# Mutating a minibinder against a cyanobacterial oxidoreductase

The target is an FAD-dependent oxidoreductase from Cyanophyceae, possibly just one domain of it.

Target sequence: MTYTPDDVWRLLGELIVAQKETERRFQETERLLKEQSQETERLLKERSQATDKQIKQVSQQLGKLGNRLGEFVEWQVRPAAVRLFRERGIDVHE

Starting binder: NIIKKLKKILKKIQEILKSEVRTLLEEQKKKMQKIKKILEASGGKPFTKAQNKAIKKQARKVKKLDAIANALIDILNALIKISKILNEIEKEED

Structure prediction before any mutation:
Amino acid sequence: MTYTPDDVWRLLGELIVAQKETERRFQETERLLKEQSQETERLLKERSQATDKQIKQVSQQLGKLGNRLGEFVEWQVRPAAVRLFRERGIDVHE
Amino acid sequence: NIIKKLKKILKKIQEILKSEVRTLLEEQKKKMQKIKKILEASGGKPFTKAQNKAIKKQARKVKKLDAIANALIDILNALIKISKILNEIEKEED
């Protein structure tokens, strides 16, 4: 016996709660992105120069983060996303 | 000029990931609606073998989409932290 109607009501409730939490996280992230984009634009117009040393430090940290993001996408996200999109007939680069 | 280019690249990545999260959340809602329609069509009766298989398939897809969305949100939040570092560098110059 796999699912009863009561099991499905419970399952659907669980899925809805999880999806609403994910949506809440996304909305907060969107708010933060908007605030940061507005602050970045303001700073760029007023003061646009940084020392070569600081630029080098940021470039090195971005390189490290880019490597970590690439690993995360390849190991945790891309295979699942590619399989899902191919199931729908969408051609996705590996 | 390098910091400006980096911020432009980060913003482009953020917009792409933001769009992908939105798409995943909408697909989740559509699949949860399919489960709800099966539940409504049963009228409280035990599900057929075909209905059970369909419910399991859709529930699995919803859970996978949620995991992918959360991973992309995690990446977006990491990009926010990088953007903060870039802004801190510009602030401390003057």

All structures and binding effects here are computed, and only experiments could confirm them.

## The binder's tail and the face around target F26

Round 1 tests E93Y, and predicted affinity is essentially unchanged. In the binder's C-terminal tail, E93 rests against target A50 and Q54, whereas the tyrosine finds no lasting partner. Binder E90 meanwhile picks up target R47, which suggests that this end can trade contacts at little cost. The starting design remains the parent, the best design so far and the basis for the next round.

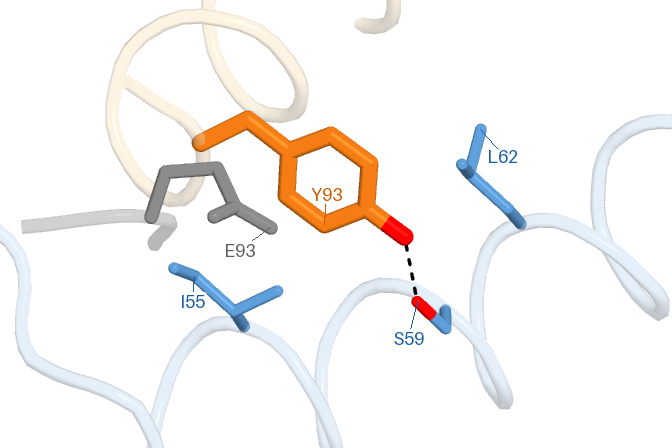
E93Y near target I55, S59 and L62, with the old binder overlaid on the new pose; the old side chain is gray, the new one orange and target residues blue. In every panel, a dashed line is a polar contact in that particular model; a bond that most other predictions lack is treated as absent in the text.

With R22K/I75A in round 2, predicted affinity holds level. On binder helix 1, lysine does what arginine did, lying against target F26 and forming a salt bridge with target E30. Both offer a long aliphatic stem with a positive tip, which may be all this spot needs. On helix 2, the smaller alanine only grazes target L69, where isoleucine packed. Neither mutation is kept.

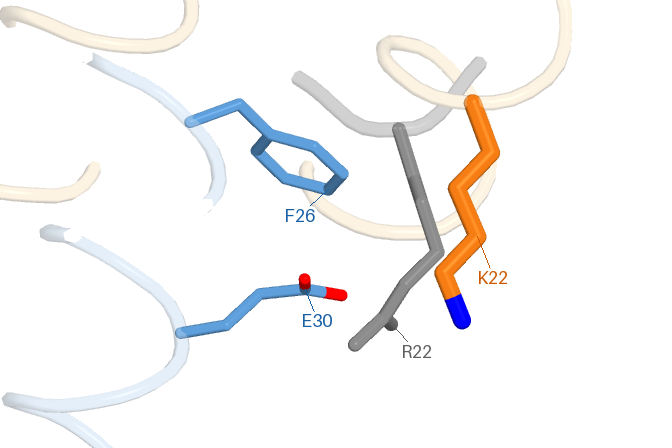
R22K beside target F26 and E30.

Round 3 brings L25I/M32I, and predicted affinity rises. Both helix 1 positions keep their partners: binder residue 25 packs against target T22, E23 and F26, and residue 32 against target L15, I16 and Q19. Isoleucine is branched close to the backbone and has less freedom than methionine, so it might fit these surfaces at a lower cost in flexibility. The unchanged contacts cannot confirm that, nor say which mutation matters. The double mutant becomes the parent.

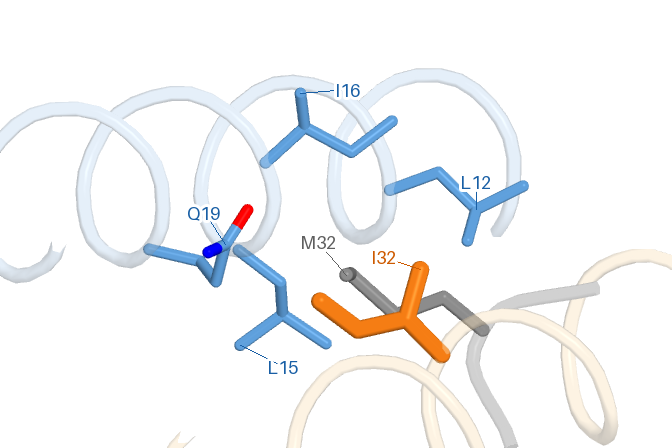
M32I among target L12, L15, I16 and Q19.

L76M follows in round 4, and predicted affinity increases. From binder helix 2, leucine touches only target T29, while methionine also reaches target F26. Its longer, unbranched chain probably lets it extend to the aromatic ring, a good partner for a sulfur-containing side chain. Further along, binder N77 now packs on target T29, S83 gains a backbone hydrogen bond with target Q36, and N87 hydrogen-bonds to target T40, although binder Q14 loses its bond to target Q36. M76 is carried forward.

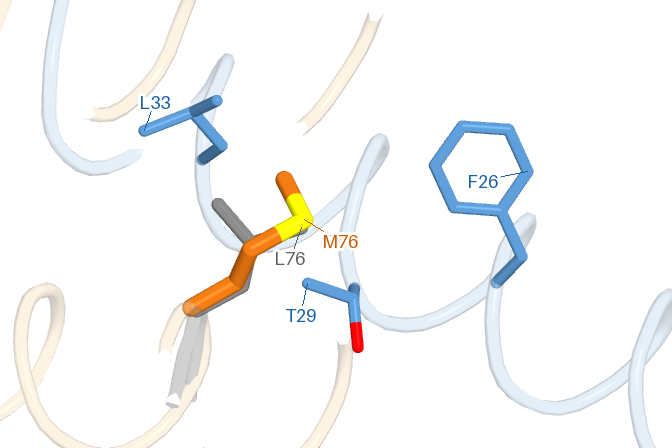
L76M with target F26, T29 and L33, the old binder overlaid on the new pose.

In round 5, K18Q leaves predicted affinity about where it was. Like the lysine, the glutamine on helix 1 lies against target F26 and E30, and it adds a hydrogen bond to that glutamate. Giving up a positive charge beside an acidic residue may offset the new bond. The parent keeps K18.

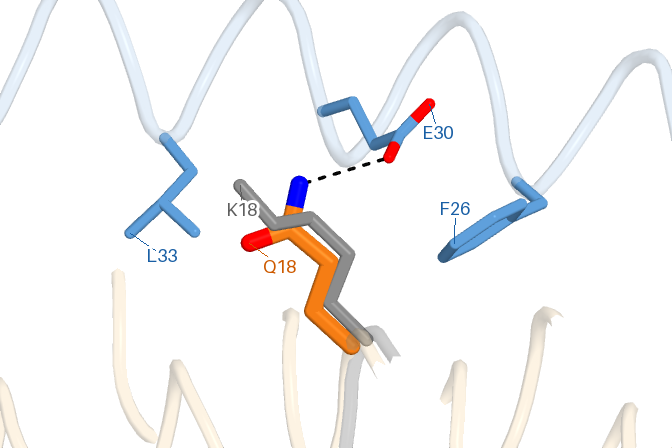
K18Q next to target F26, E30 and L33.

## The connecting loop and the flanks of the helices

Round 6 introduces F47H, and predicted affinity falls. In the loop between the binder's helices, F47 covers target Y3, T4, P5 and V8. Histidine retains only V8, and binder L39 also loses its contact with target P5. The smaller, more polar ring seems a poor cover for this largely nonpolar patch at the target's N-terminus. F47 stays.

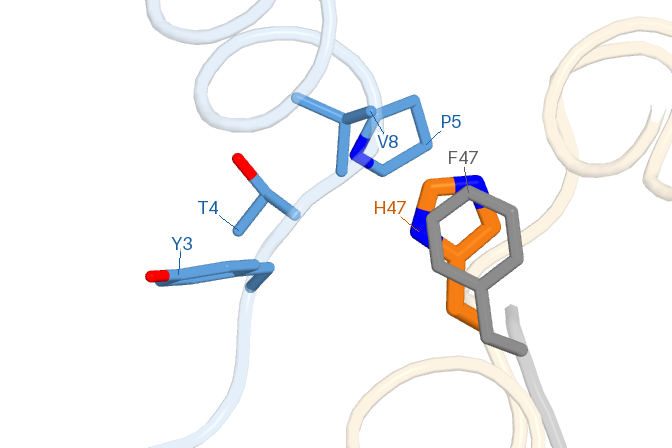
F47H at target Y3, T4, P5 and V8, the old binder overlaid on the new pose.

Predicted affinity hardly moves with T23E in round 7. The threonine on binder helix 1 just brushes target R88, and the glutamate makes no persistent contact with the target. Although the charges are complementary, no salt bridge appears, and the mutation is dropped.

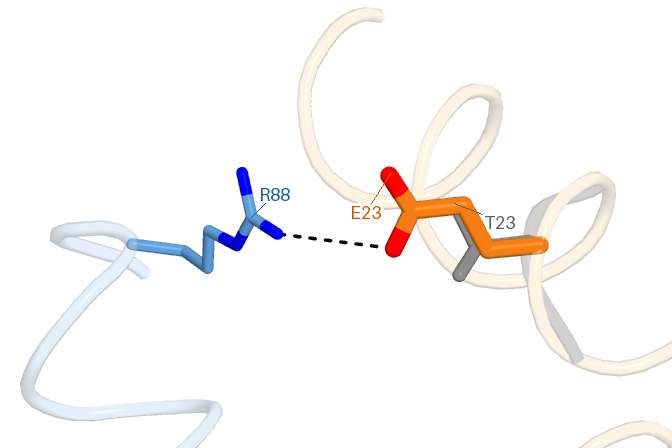
T23E near target R88.

For A78M/I89L in round 8, predicted affinity decreases. Both sit on helix 2, where binder residue 78 has no stable target contact as alanine or methionine. I89 lightly touches target Q54, V58 and Q61, and leucine keeps only the faint contact with V58. The pose shifts, costing the backbone hydrogen bond between binder S83 and target Q36 and the salt bridge between binder K91 and target E39. These indirect losses may explain the decrease, though either mutation could cause them. The parent is retained.

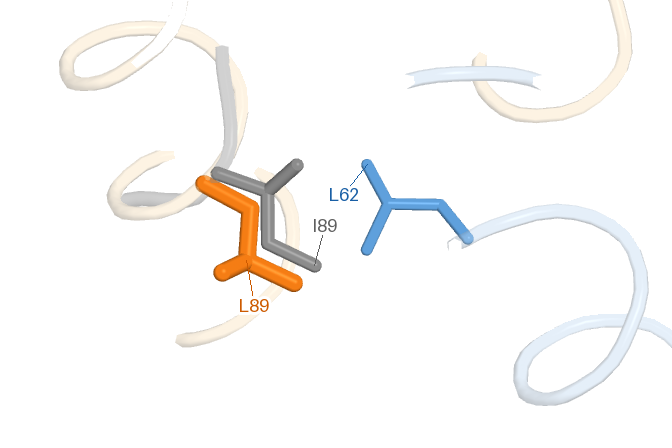
I89L near target L62, the old binder overlaid on the new pose.

Round 9 combines T23Y/I32L, and predicted affinity falls. The tyrosine on helix 1 gains packing against target F85, while leucine at binder position 32 meets the same target L15, I16 and Q19 as isoleucine. Binder A71 and I82 gain contacts with target F72 and L62, but binder A59 loses target L11. The contacts give no clear reason for the fall, and the pair is discarded.

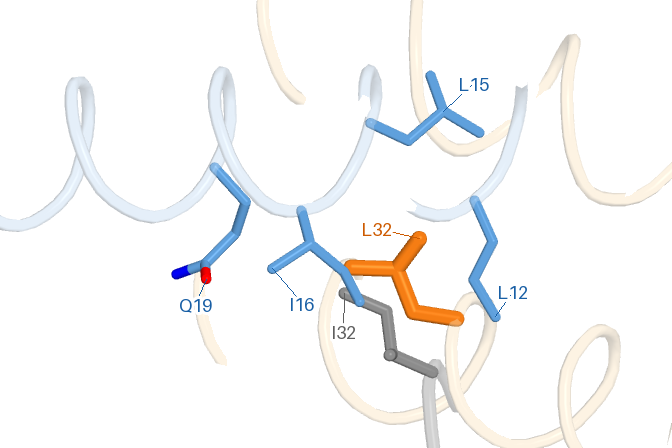
I32L among target L12, L15, I16 and Q19.

L6M, in round 10, makes no real difference to predicted affinity. Near the start of binder helix 1, leucine packs on target L62, and methionine spreads across target I55, V58 and S59 as well. The wider contact brings no evident benefit, so this stretch of the target may contribute little. L6 remains in the parent.

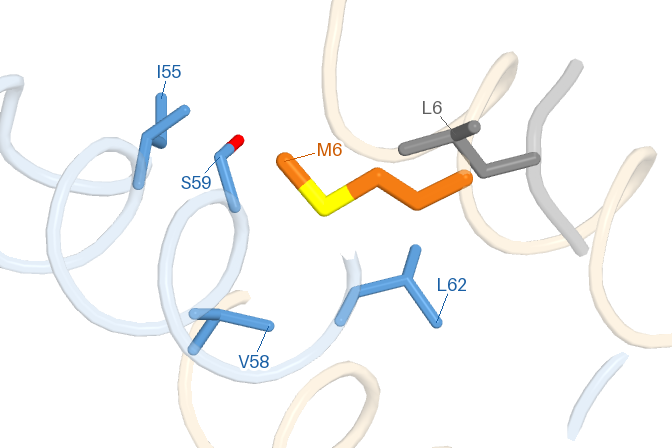
L6M against target I55, V58, S59 and L62.

## Along the target helix from L12 to Q36

Round 11 tries I73L/L86I, with predicted affinity staying much the same. On helix 2, leucine at position 73 preserves the packing on target R25 and F26 and adds T29, while binder M76 loses target F26. The neighbors may simply be redistributing the same surface. Binder K7 gains target L44, and binder residue 86 has no regular target partner in either form. Neither change is adopted.

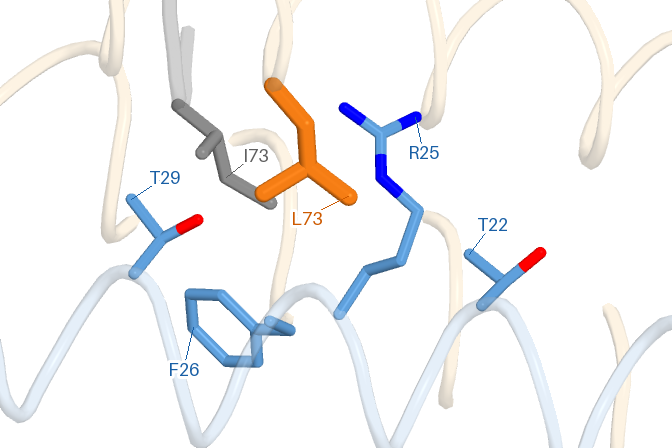
I73L beside target T22, R25, F26 and T29.

Round 12 makes L65M, and predicted affinity is again level. Neither leucine nor methionine at this position on binder helix 2 holds a contact with the target, so swapping one hydrophobic chain for the other has little to act on. The parent stands.

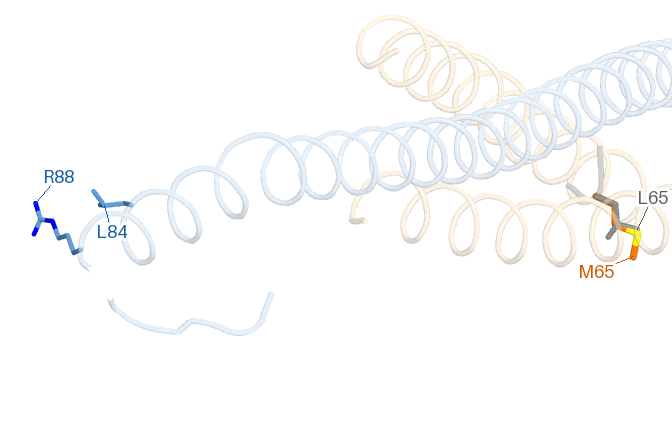
The binder's L65M near target L84 and R88.

After L24E/I32Y in round 13, predicted affinity shows no clear change. Glutamate at binder position 24 gives up the leucine's packing on target L84. Tyrosine at position 32, also on helix 1, keeps target L15 and I16 but exchanges Q19 for L12, and binder K29 loses target Q19 too. This site apparently has room for a ring, so isoleucine need not be the only workable shape. The pair is not carried on.

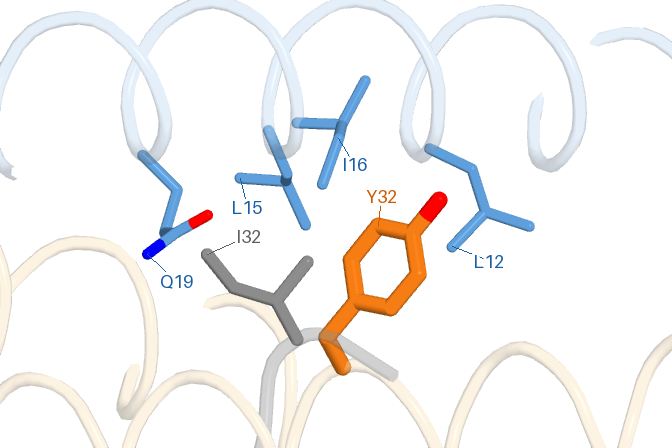
I32Y with target L12, L15, I16 and Q19.

Round 14 pairs I73Y/I80H, and predicted affinity falls sharply. In the parent, these helix 2 isoleucines pack against the target, I73 on R25 and F26 and I80 on L32 and L33. The variant cannot be placed on the target with confidence, so its contacts are unknown. A bulky tyrosine might crowd the first site, and a polar histidine might suit the leucines poorly, but their effects cannot be separated. Both isoleucines stay.

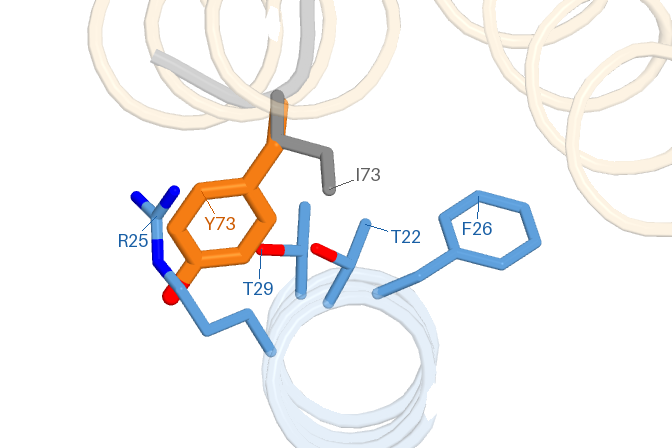
I73Y near target T22, R25, F26 and T29, with the variant overlaid on the parent's pose.

Predicted affinity decreases with K63M/K84L in round 15. Locally, little changes on helix 2: binder residue 63 still packs on target L15, and residue 84 still skims target Q36. The pose moves, however, and binder S83, N87 and K91 lose their polar links to target Q36, T40 and E39, respectively. Removing two positive charges may weaken attraction to the target's glutamates or alter how the helix sits. Both lysines are retained.

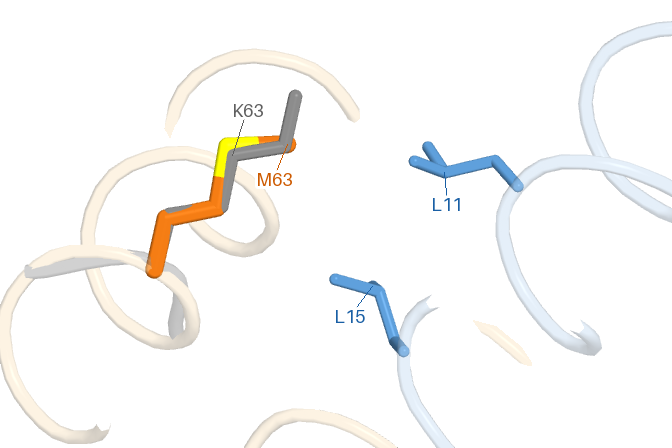
K63M by target L11 and L15, the old binder overlaid on the new pose.

In round 16, I3D/I80L leaves predicted affinity roughly equal to the parent's. At the start of helix 1, aspartate loses the isoleucine's packing on target V58 and only grazes target A50. Leucine at binder position 80 holds target L32 and L33 and extends to Q36, consistent with a site that accepts either aliphatic shape. The pose shifts, with binder K7 and I82 gaining target L44 and L62. The parent is unchanged.

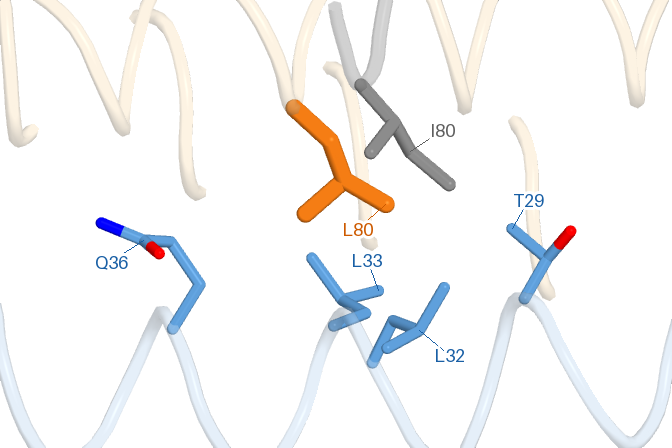
I80L against target T29, L32, L33 and Q36.

## The target's C-terminal half and the stretch around T40

Round 17 shortens two helix 2 side chains with I68V/I82A, and predicted affinity stays flat. Valine at binder position 68 keeps target A80 but no longer reaches target L84. Alanine at position 82 turns firm packing on target L65 into glancing contact with target L62 and L65. As with I75A, trimming a side chain that faces the target's C-terminal half seems to cost little. Neither mutation is taken up.

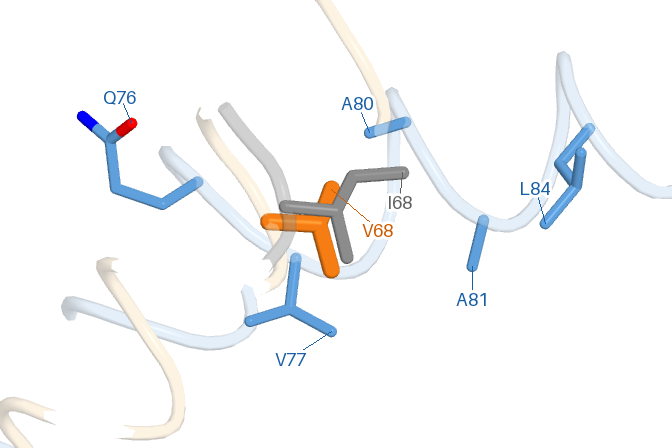
I68V near target Q76, V77, A80, A81 and L84.

With I75M/M76L in round 18, predicted affinity drops steeply. Binder residue 75 goes from brushing target V77 to packing on target F72. Leucine at position 76 reverses round 4, keeping target T29 but losing F26. Binder N77's packing on target T29 and S83's backbone hydrogen bond with target Q36, both gained in that round, disappear too. This supports the value of M76, although I75M may contribute to the size of the drop. The parent keeps I75 and M76.

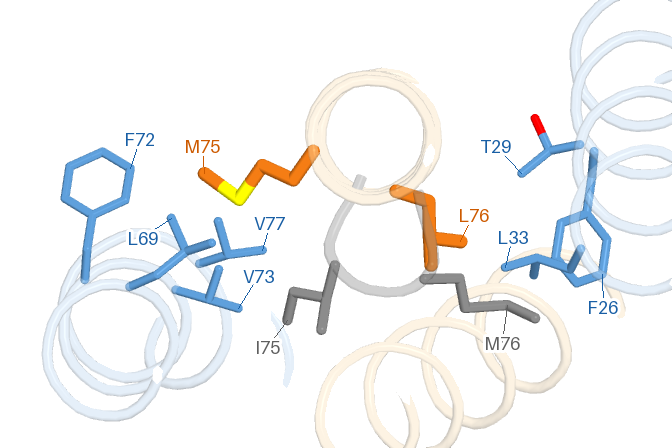
M76L and I75M with target F26, T29, L33, L69, F72, V73 and V77.

Round 19 applies K4E/K11M, and predicted affinity rises. Early in helix 1, binder residue 4 packs on target L44 as either lysine or glutamate. K11 has no settled target partner, whereas methionine lies against target T40 and E41. That added packing is a plausible source of the gain, though the negative charge at position 4 could also suit nearby target R47, even without a salt bridge. Both mutations are carried forward.

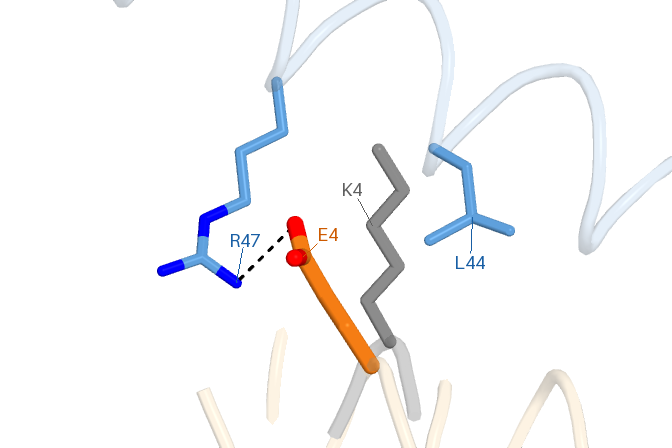
K4E near target L44 and R47.

## The complex as a whole

The best design carries K4E/K11M/L25I/M32I/L76M. Its predicted affinity is far higher than the starting binder's, and its interface is modelled with confidence.

Final binder: NIIEKLKKILMKIQEILKSEVRTLIEEQKKKIQKIKKILEASGGKPFTKAQNKAIKKQARKVKKLDAIANALIDIMNALIKISKILNEIEKEED

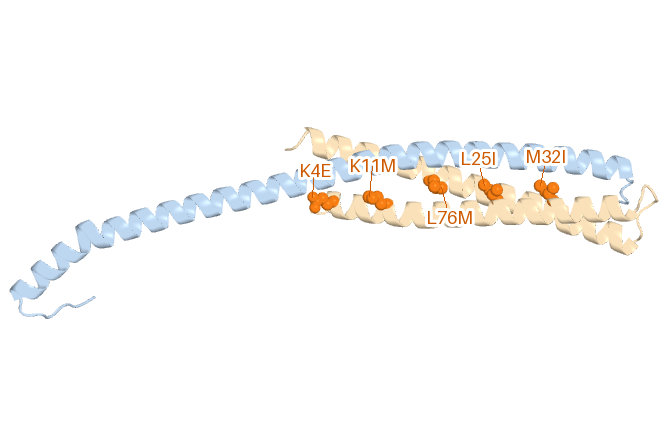
The whole final complex, with the target pale blue, the binder pale orange and side chains that differ from the start as orange spheres.

The predictions favor a binder that lays both helices along the target's N-terminal half. At the target's N-terminus, they favor a large nonpolar ring at binder position 47, backed by L39 and I55. Target L12, L15 and I16 take hydrophobic side chains at binder positions 32 and 35. Around target F26, the preferred set is isoleucine at binder position 25, isoleucine or leucine at 73, and methionine at 76. Binder position 80 suits an aliphatic residue against target L32 and L33, and M11, introduced together with E4, extends the packing to target T40 and E41.

Polar pairs line this core in the model. Binder position 22 needs a long positive side chain to pair with target E30, while binder K29, D74 and K91 pair with target E23, R25 and E39. Binder D66, N70, N77 and N87 supply hydrogen bonds along the target helix.

The predictions disfavor histidine at binder position 47, a return to leucine at 76, and especially the combination I73Y/I80H. They also weigh against T23Y/I32L, and against the paired changes A78M/I89L and K63M/K84L, which shift the pose and break polar links near target Q36 and E39. Extra contact with the target's C-terminal half brings no predicted gain in these rounds.